# Editing an antibody against a DUF6916 protein from Tistrella mobilis

P31 sits in an acidic loop of the target, a proline ring flanked by E29 and D32. Nearby strands carry V25, L76, E78 and V84. The target is a DUF6916 family protein from Tistrella mobilis, possibly just one domain of it, and the binder is an antibody Fv.

Target sequence: MQPDTRTFAIPSASDFESALGTTFVVPGETPDAPIEILTLRRVERRKPSPPAFAEHFSLILRGSRTDVSIDPQMVLLEHETLGVLHLFMSPFGLTPEGLVRYQIVFA

Starting antibody: VH: QVQLQESGPGLVKPSQTLSLTCSFSGFSSSSSYYGLGWIRQPSGKGLEWLAHIRWSGTTYYNPSLKSRLTISKDTSKNQVSLKITSVTAADTAVYFCARGAGIFFYFADWGQGTLVTVSS VL: DIQMTQSTSSLSASVGDRVTITCRASQDIGLAVSWYQQKPGKAVKLLIYYLDRLRSGVPSRFSGSGSGTDYTLTISSLQQEDFATYFCLQHLRPRPTFGQGTKLEIK

Predicted starting complex, target first:
């Protein structure tokens, strides 16, 4: 698989922690409606294991729809302060209200 | 069906204020991330972005126009307006309104444009 | 400001040709590029957004690619209706900026 050279500098765990409670828009095929509007609920930090010294953390995001679950895939995310991100995201459960929980893992 | 229609004065004298209105239909004005922008094109030249307003009310302006621009919306009338003060011949152009998408704007749908000539 | 440069102002081609139109950004803009078609007397039409996403209703012969600072619009088999002026746009940061345009003319 070729490296994805379209990726910008990825925000740090601290950058995402500053965005807790804010929304990330997943754009749809038309400008009329996004596929989802996600809320950043948690940033889970882990200590890196040698030989990798990059930050290890995960984002936990909550969907806003009960009728949509986004399959594991690369998604575009639009955020007012973090800009445009293109990250692998997967569903991993539901809230008690039936909203999908999503995870993005940074190794 | 998305529709955008620009309306303007056609001819404006130098030093006056140019007022443009975009009337729109066929899409929602409730999403806080989306909105309308204005782009102009002088005859035989490229496209220049002027301003954008999100439905949240947040405004963005081309800094090269030195605060001569004011963009506003009236969502009850499905209209967005642009004013340009102290116009000169350099402001002669076709003016487009366009439906903006994305966080810092690509333009999904465009009006046909309205020609504004600045002349004595 | 991020500048977009289309160094070729005019390009001649025949129906059936594979045509490439290029755009260079003054810095890495990742996925935040879109492509537009302008014909005299017609509304400007969005073809491609977020690098390679084809707008609904746009023929599949149009495609976008690129990375870093170099971006390309490709028409795989040119049709009579494709003779027009093509613009790129960066939409990574305010102010969004257009390339100068490339006019595609019949040979």
């Amino acid at each position: 698989m070729q490296p994805d050279t379209r990726t910008f500098a990825i925000p740090s765990a601290s950058d995402f922690e500053s965005a807790l409670g804010t929304t990330f828009v997943v754009p749809g095929e038309t400008p009329d409606a996004p596929i989802e509007i996600l809320t950043l609920r948690r940033v889970e930090r882990r200590k890196p294991s040698p030989p990798a010294f990059a930050e290890h953390f995960s984002l936990i995001l909550r969907g806003s729809r009960t009728d949509v679950s986004i399959d594991p895939q690369m998604v575009l995310l639009e955020h007012e302060t973090l800009g445009v991100l293109h990250l692998f995201m997967s569903p991993f459960g539901l809230t008690p209200e039936g909203l999908v929980r999503y995870q993005i893992v940074f190794a | 069906q998305v529709q955008l229609q620009e309306s303007g004065p056609g001819l404006v004298k130098p030093s006056q204020t140019l007022s443009l209105t975009c009337s729109f239909s066929g899409f929602s004005s409730s999403s806080s991330y989306y909105g309308l922008g204005w782009i102009r094109q002088p005859s035989g030249k490229g496209l220049e972005w002027l301003a954008h307003i999100r439905w949240s009310g947040t405004t963005y302006y081309n800094p090269s126009l030195k605060s001569r621009l004011t963009i506003s919306k009236d969502t009850s009338k499905n209209q967005v307006s642009l004013k340009i003060t102290s116009v000169t011949a350099a402001d002669t152009a076709v003016y487009f309104c366009a439906r903006g998408a994305g966080i810092f704007f690509y333009f999904a749908d465009w009006g046909q444009g309205t020609l504004v000539t600045v002349s004595s | 400001d991020i500048q977009m440069t289309q160094s070729t102002s005019s390009l001649s081609a025949s129906v059936g040709d594979r045509v490439t139109i290029t755009c260079r950004a003054s810095q890495d803009i990742g996925l935040a590029v879109s492509w537009y078609q302008q014909k005299p007397g017609k509304a400007v039409k969005l073809l491609i957004y977020y690098l390679d996403r084809l707008r609904s209703g746009v023929p599949s012969r149009f495609s976008g690619s690129g990375s870093g600072t170099d971006y390309t619009l490709t028409i795989s088999s040119l049709q009579q209706e494709d003779f027009a002026t093509y613009f790129c746009l960066q939409h990574l940061r305010p102010r969004p900026t257009f390339g100068q345009g490339t006019k595609l003319e019949i040979k």

All structures and binding changes here are a computer's predictions, not observations. Antibody residues carry H: or L: for heavy or light chain and are numbered sequentially along each; target residues have no prefix. Each trial edits the template, meaning the best design so far.

## H:Y33E + H:I103Y

In CDR-H1, H:Y33 hydrogen-bonds to T23 and contacts V25 and E80; in CDR-H3, H:I103 lies against E78, H79 and E80. Does this pair gain or lose affinity? Neither, in the prediction, so the template stays. Glutamate keeps only V25, while the new tyrosine reaches V25 and bonds to T23, perhaps compensating.

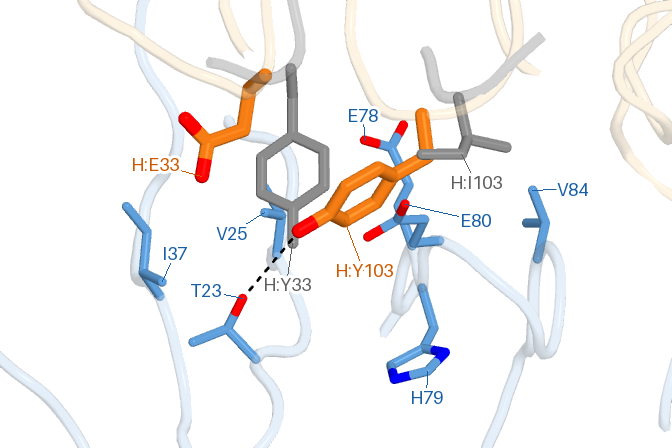
H:Y33E + H:I103Y near T23, V25 and E78 to E80, with old side chains gray, new ones orange and target residues blue. In every panel, a dashed line is a polar contact in that particular model; the text counts only contacts that most of the models share.

## H:A101P + H:I103L

H:A101 rests on P31, and H:I103 spans E78 to E80. Does the binder become less sticky? No, it is modelled as equally sticky, and neither edit is kept. Proline retains P31 and leucine only E80; fresh contacts from neighbouring residues may offset the losses.

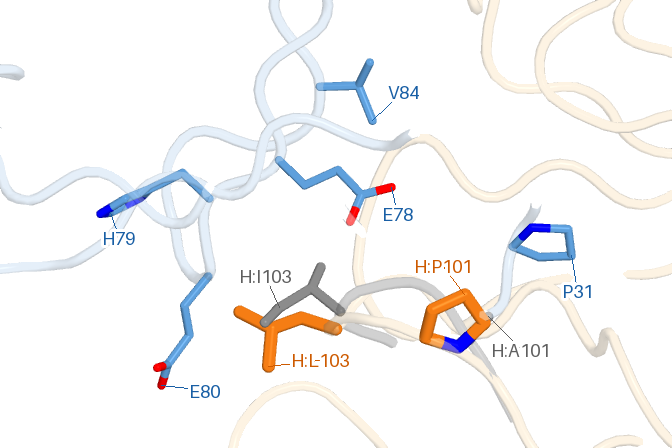
H:A101P + H:I103L near P31 and E78 to E80.

## H:F104A

H:F104, in CDR-H3, only grazes E80. Does shrinking it reduce affinity? No, predicted affinity increases, and this becomes the template. Alanine nestles against E78 and L:L92 gains a backbone hydrogen bond with V84, although H:R54 loses its salt bridge to E80. The bulky ring may have prevented a closer fit.

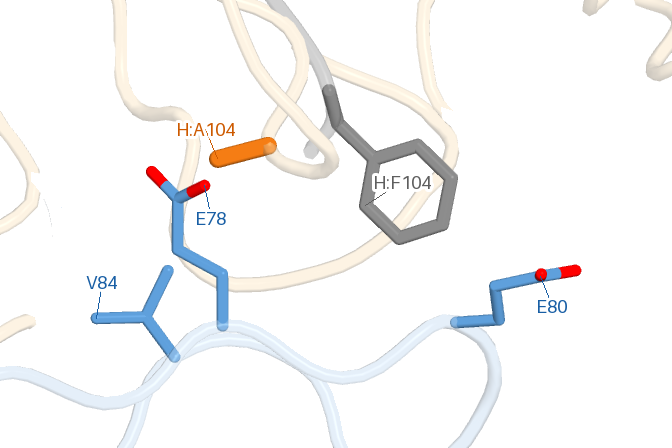
H:F104A beside E78, E80 and V84.

## H:I103F + L:L92I

H:I103 now covers V25 and E78 to E80, with a backbone bond to E78; L:L92, in CDR-L3, contacts V84. Would this variant outcompete the template? The prediction says yes, and both edits carry forward. Phenylalanine extends to T23, while isoleucine keeps the backbone bond with V84 but packs less. The broader ring plausibly helps, though neither edit is isolated.

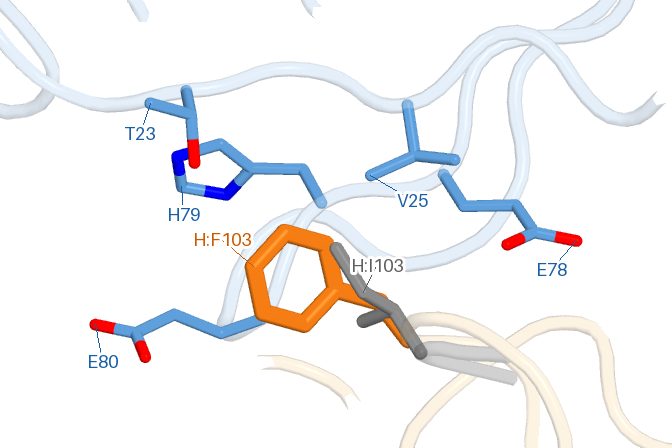
H:I103F against T23, V25 and E78 to E80.

## H:Y33R

H:Y33 now leans on V25 and I37. Is affinity gained or lost with arginine? Neither is predicted, so the template stands. Arginine touches only I37, suggesting that the tyrosine ring is dispensable.

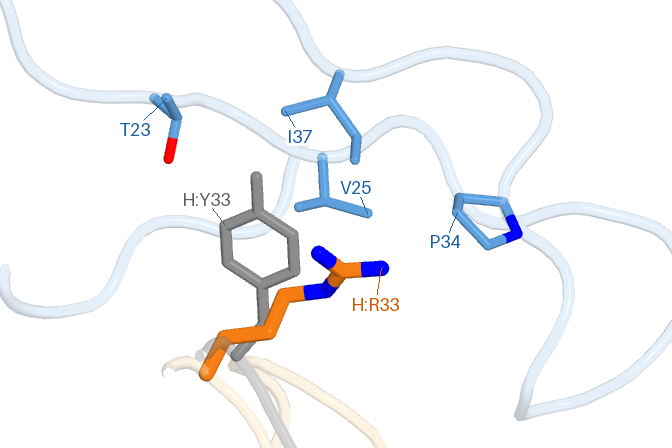
H:Y33R near V25, P34 and I37.

## H:Y60N + L:R55Y

H:Y60, in CDR-H2, brushes E80, and L:R55, in CDR-L2, brushes P31. Is the edited binder less sticky? No, it is computed to hold about as well, and the template remains. Asparagine finds no lasting contact and tyrosine merely skims P31; both positions look peripheral.

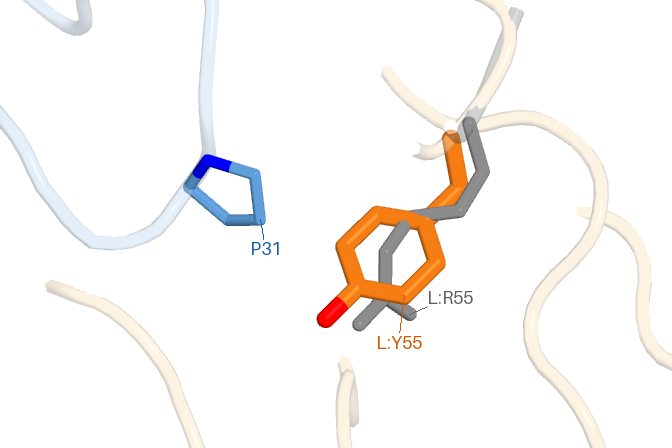
L:R55Y beside P31.

## H:F103I + L:D28V

H:F103 covers T23, V25 and E78 to E80, while L:D28, in CDR-L1, contacts F8. Do these edits reduce affinity? Yes, predicted affinity falls sharply, and both are discarded. Isoleucine gives up T23, V25 and the backbone bond to E78, and valine hardly reaches F8. Either edit could contribute.

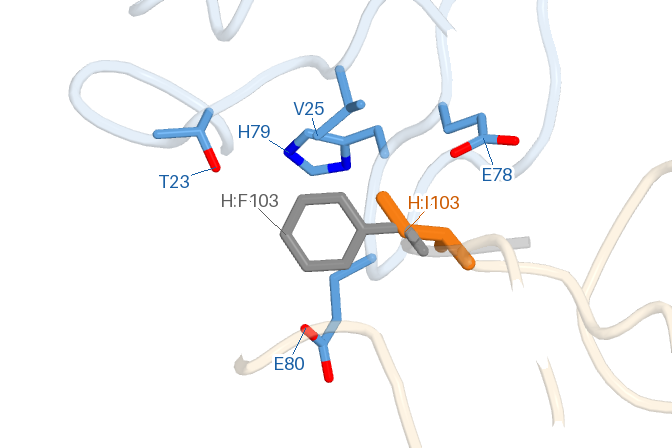
H:F103I near T23, V25 and E78 to E80.

## H:Y60F + H:A108T

H:Y60 skims E80, and H:A108, in CDR-H3, sits against P31. Would this pair outcompete the template? They look evenly matched in the model, so nothing changes. Both contacts persist, suggesting room for a slightly larger side chain beside P31.

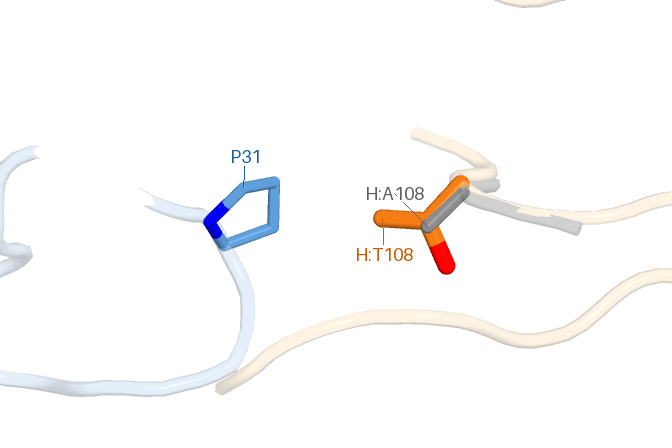
H:A108T beside P31.

## L:R53M

L:R53, in CDR-L2, hydrogen-bonds to the backbone of G28. Does methionine gain or lose affinity? It is predicted to lose a great deal, and arginine stays. Methionine barely reaches L76 and cannot donate that bond. Removing a positive charge near the acidic loop may also hurt.

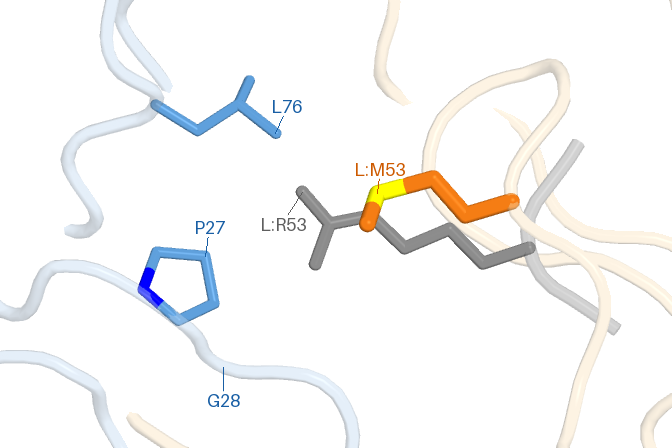
L:R53M near P27, G28 and L76.

## H:Y60M

H:Y60 has only its faint contact with E80. Does methionine make the binder less sticky? No, modelled binding is about equal, and the template holds. Methionine makes no stable contact, again suggesting that this position contributes little.

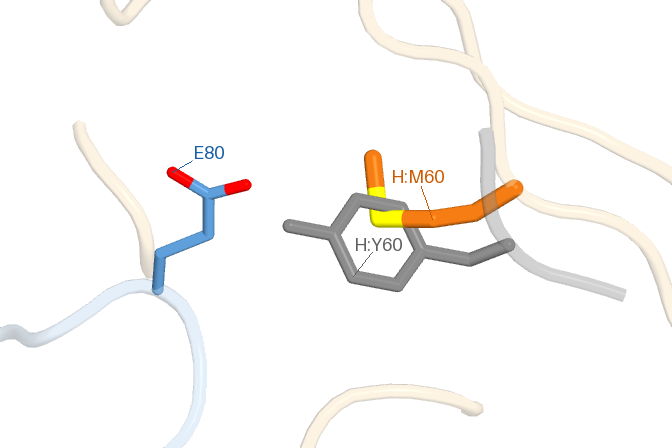
H:Y60M near E80.

## H:Y33E + H:F103Y

H:Y33 contacts V25 and I37; H:F103 stretches from T23 and V25 to E78, H79 and E80. Does this pair reduce affinity? No, predicted affinity is steady, and the template is unchanged. Glutamate retains V25, while tyrosine covers the same patch and hydrogen-bonds to T23. Either aromatic ring seems to fit.

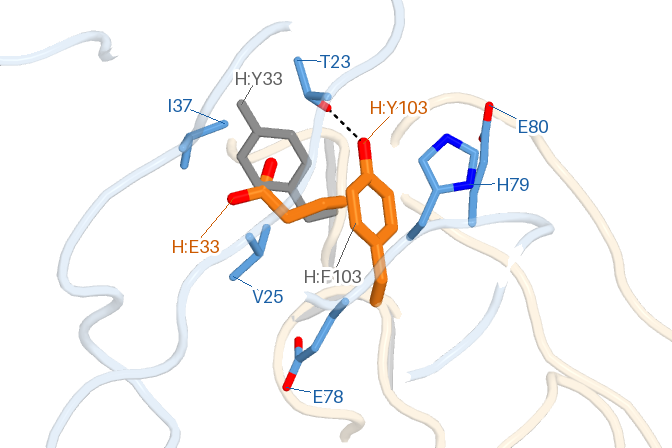
H:Y33E + H:F103Y near T23, V25, I37 and E78 to E80.

## H:Y106L + L:R53E

H:Y106, in CDR-H3, presses on P31, and L:R53 bonds to G28. Would this variant outcompete the template? No, it is expected to lose badly and is dropped. No reliable pose emerges, so its contacts are unknown. Glutamate facing an acidic loop is a plausible cause, but the lost tyrosine could matter too.

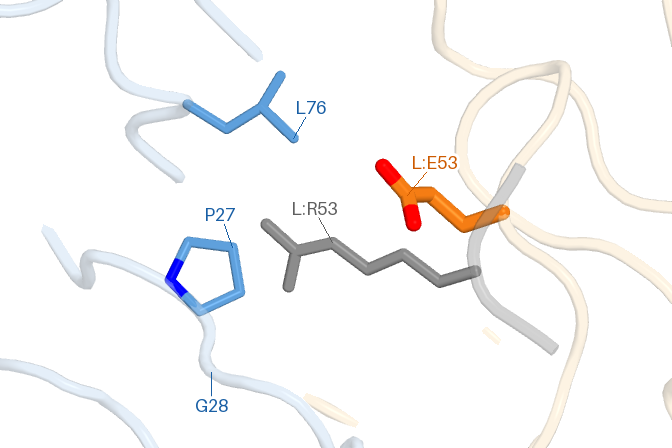
L:R53E near P27, G28 and L76.

## L:H91F

L:H91, in CDR-L3, scarcely touches V84. Does phenylalanine gain or lose affinity? It gains in the prediction, giving a new template. The ring packs against V84, and L:P94 meets T81. A nonpolar ring probably suits valine better than polar histidine does.

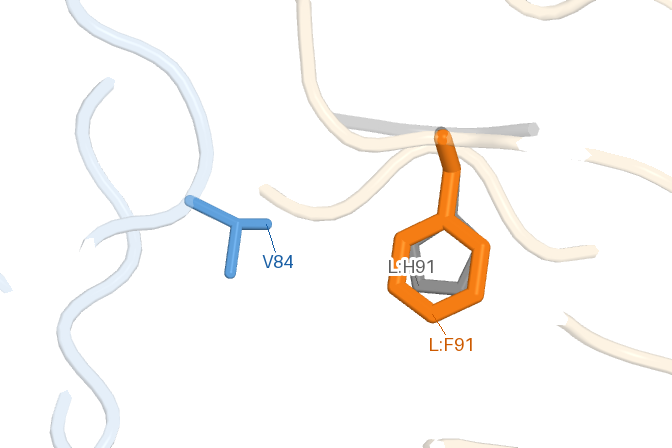
L:H91F beside V84.

## L:Y50F

L:Y50, in CDR-L2, lies against P27, L76, E78 and V84 and hydrogen-bonds to E78. Is the binder less sticky without its hydroxyl? Yes, it is modelled as less sticky, so tyrosine stays. Phenylalanine preserves the packing but loses the bond, which likely explains the decline.

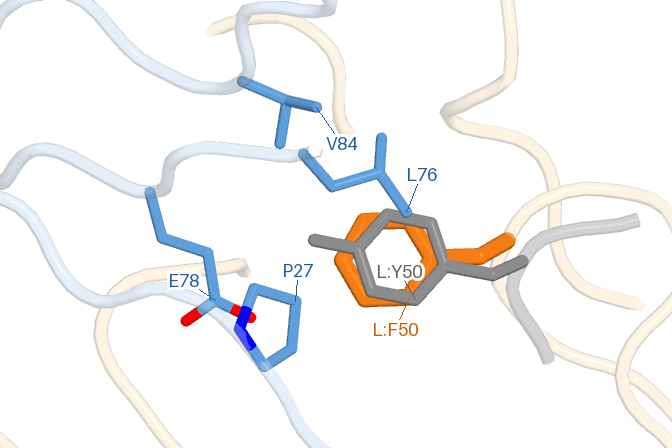
L:Y50F among P27, L76, E78 and V84.

## L:R53V + L:R93I

L:R53 bonds to G28; L:R93, in CDR-L3, contacts F8 and bonds to the backbone of A9. Do these edits reduce affinity? Yes, the computed drop is large, and neither is kept. Valine has no lasting contact, and isoleucine keeps only F8. Losing L:R53 could suffice, as the methionine trial suggests, so the role of L:R93 remains uncertain.

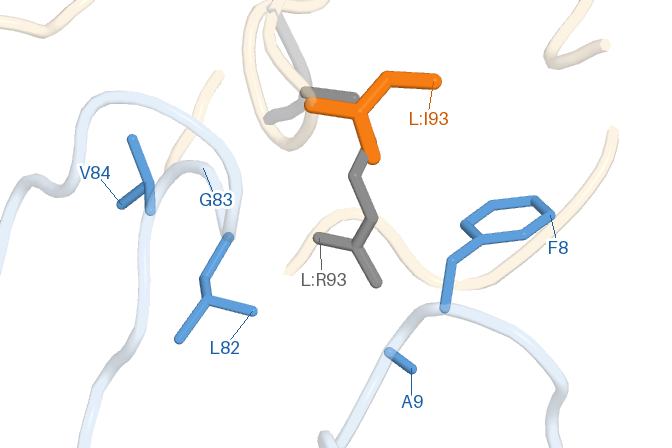
L:R93I near F8, A9 and V84.

## H:Y33R + H:Y34A

H:Y33 rests on V25 and I37, and H:Y34 bonds to the backbone of D32. Would this pair outcompete the template? Yes, according to the model, and it becomes the template. Arginine contacts V25, alanine makes no steady contact, and H:R54 regains its salt bridge with E80. Several other contacts vanish, so the gain is not clearly explained. H:Y33R alone was neutral on an earlier template, hinting at H:Y34A or the combination.

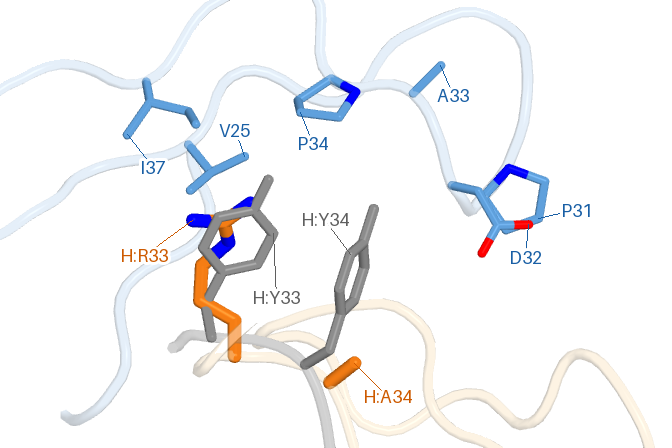
H:Y33R + H:Y34A near V25, D32 and I37.

## H:G102H

H:G102, in CDR-H3, has no stable target contact. Does histidine gain or lose affinity? It loses in the prediction, and glycine stays. Histidine bonds to the backbone of P31 and contacts D32 and P34, but H:R54 loses its salt bridge and H:F103 leaves T23. The added bulk may displace the loop.

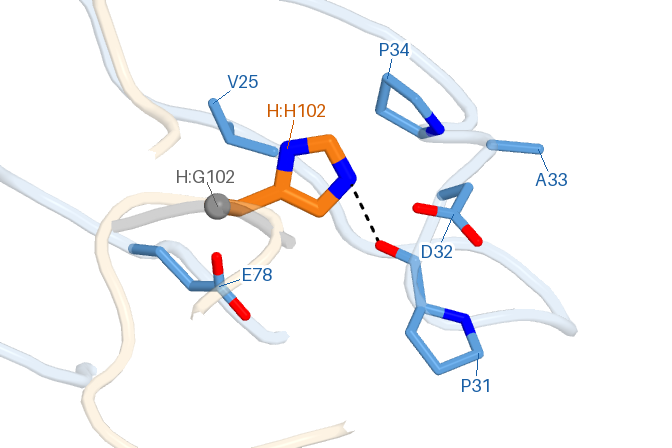
H:G102H near P31, D32 and P34.

## What this target wants

The best design combines H:Y33R + H:Y34A + H:I103F + H:F104A + L:H91F + L:L92I. It is predicted to bind far better than the start, with a confidently modelled interface.

Final antibody: VH: QVQLQESGPGLVKPSQTLSLTCSFSGFSSSSSRAGLGWIRQPSGKGLEWLAHIRWSGTTYYNPSLKSRLTISKDTSKNQVSLKITSVTAADTAVYFCARGAGFAFYFADWGQGTLVTVSS VL: DIQMTQSTSSLSASVGDRVTITCRASQDIGLAVSWYQQKPGKAVKLLIYYLDRLRSGVPSRFSGSGSGTDYTLTISSLQQEDFATYFCLQFIRPRPTFGQGTKLEIK

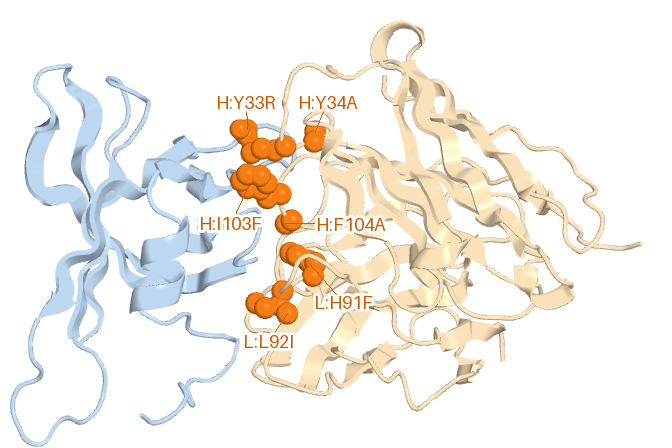
The final complex, with the target pale blue, the binder pale orange and side chains that differ from the start as orange spheres.

The predictions favor aromatic rings over the target's strands: phenylalanine or tyrosine at H:103 across T23, V25 and E78 to E80, phenylalanine at L:91 against V84, and tyrosine at L:50, whose hydroxyl reaches E78. They favor arginine at L:53, bonded to the backbone of G28, and small residues at H:102, H:104 and possibly H:34.

In the final model, H:R54 and H:R99 pair with E80 and D32, while H:A101, H:Y106, H:A108 and L:Y49 surround P31, though none of these is tested alone. H:33 and H:60 appear tolerant. The predictions argue against replacing L:R53, removing the hydroxyl of L:Y50, or crowding the positions on either side of H:103.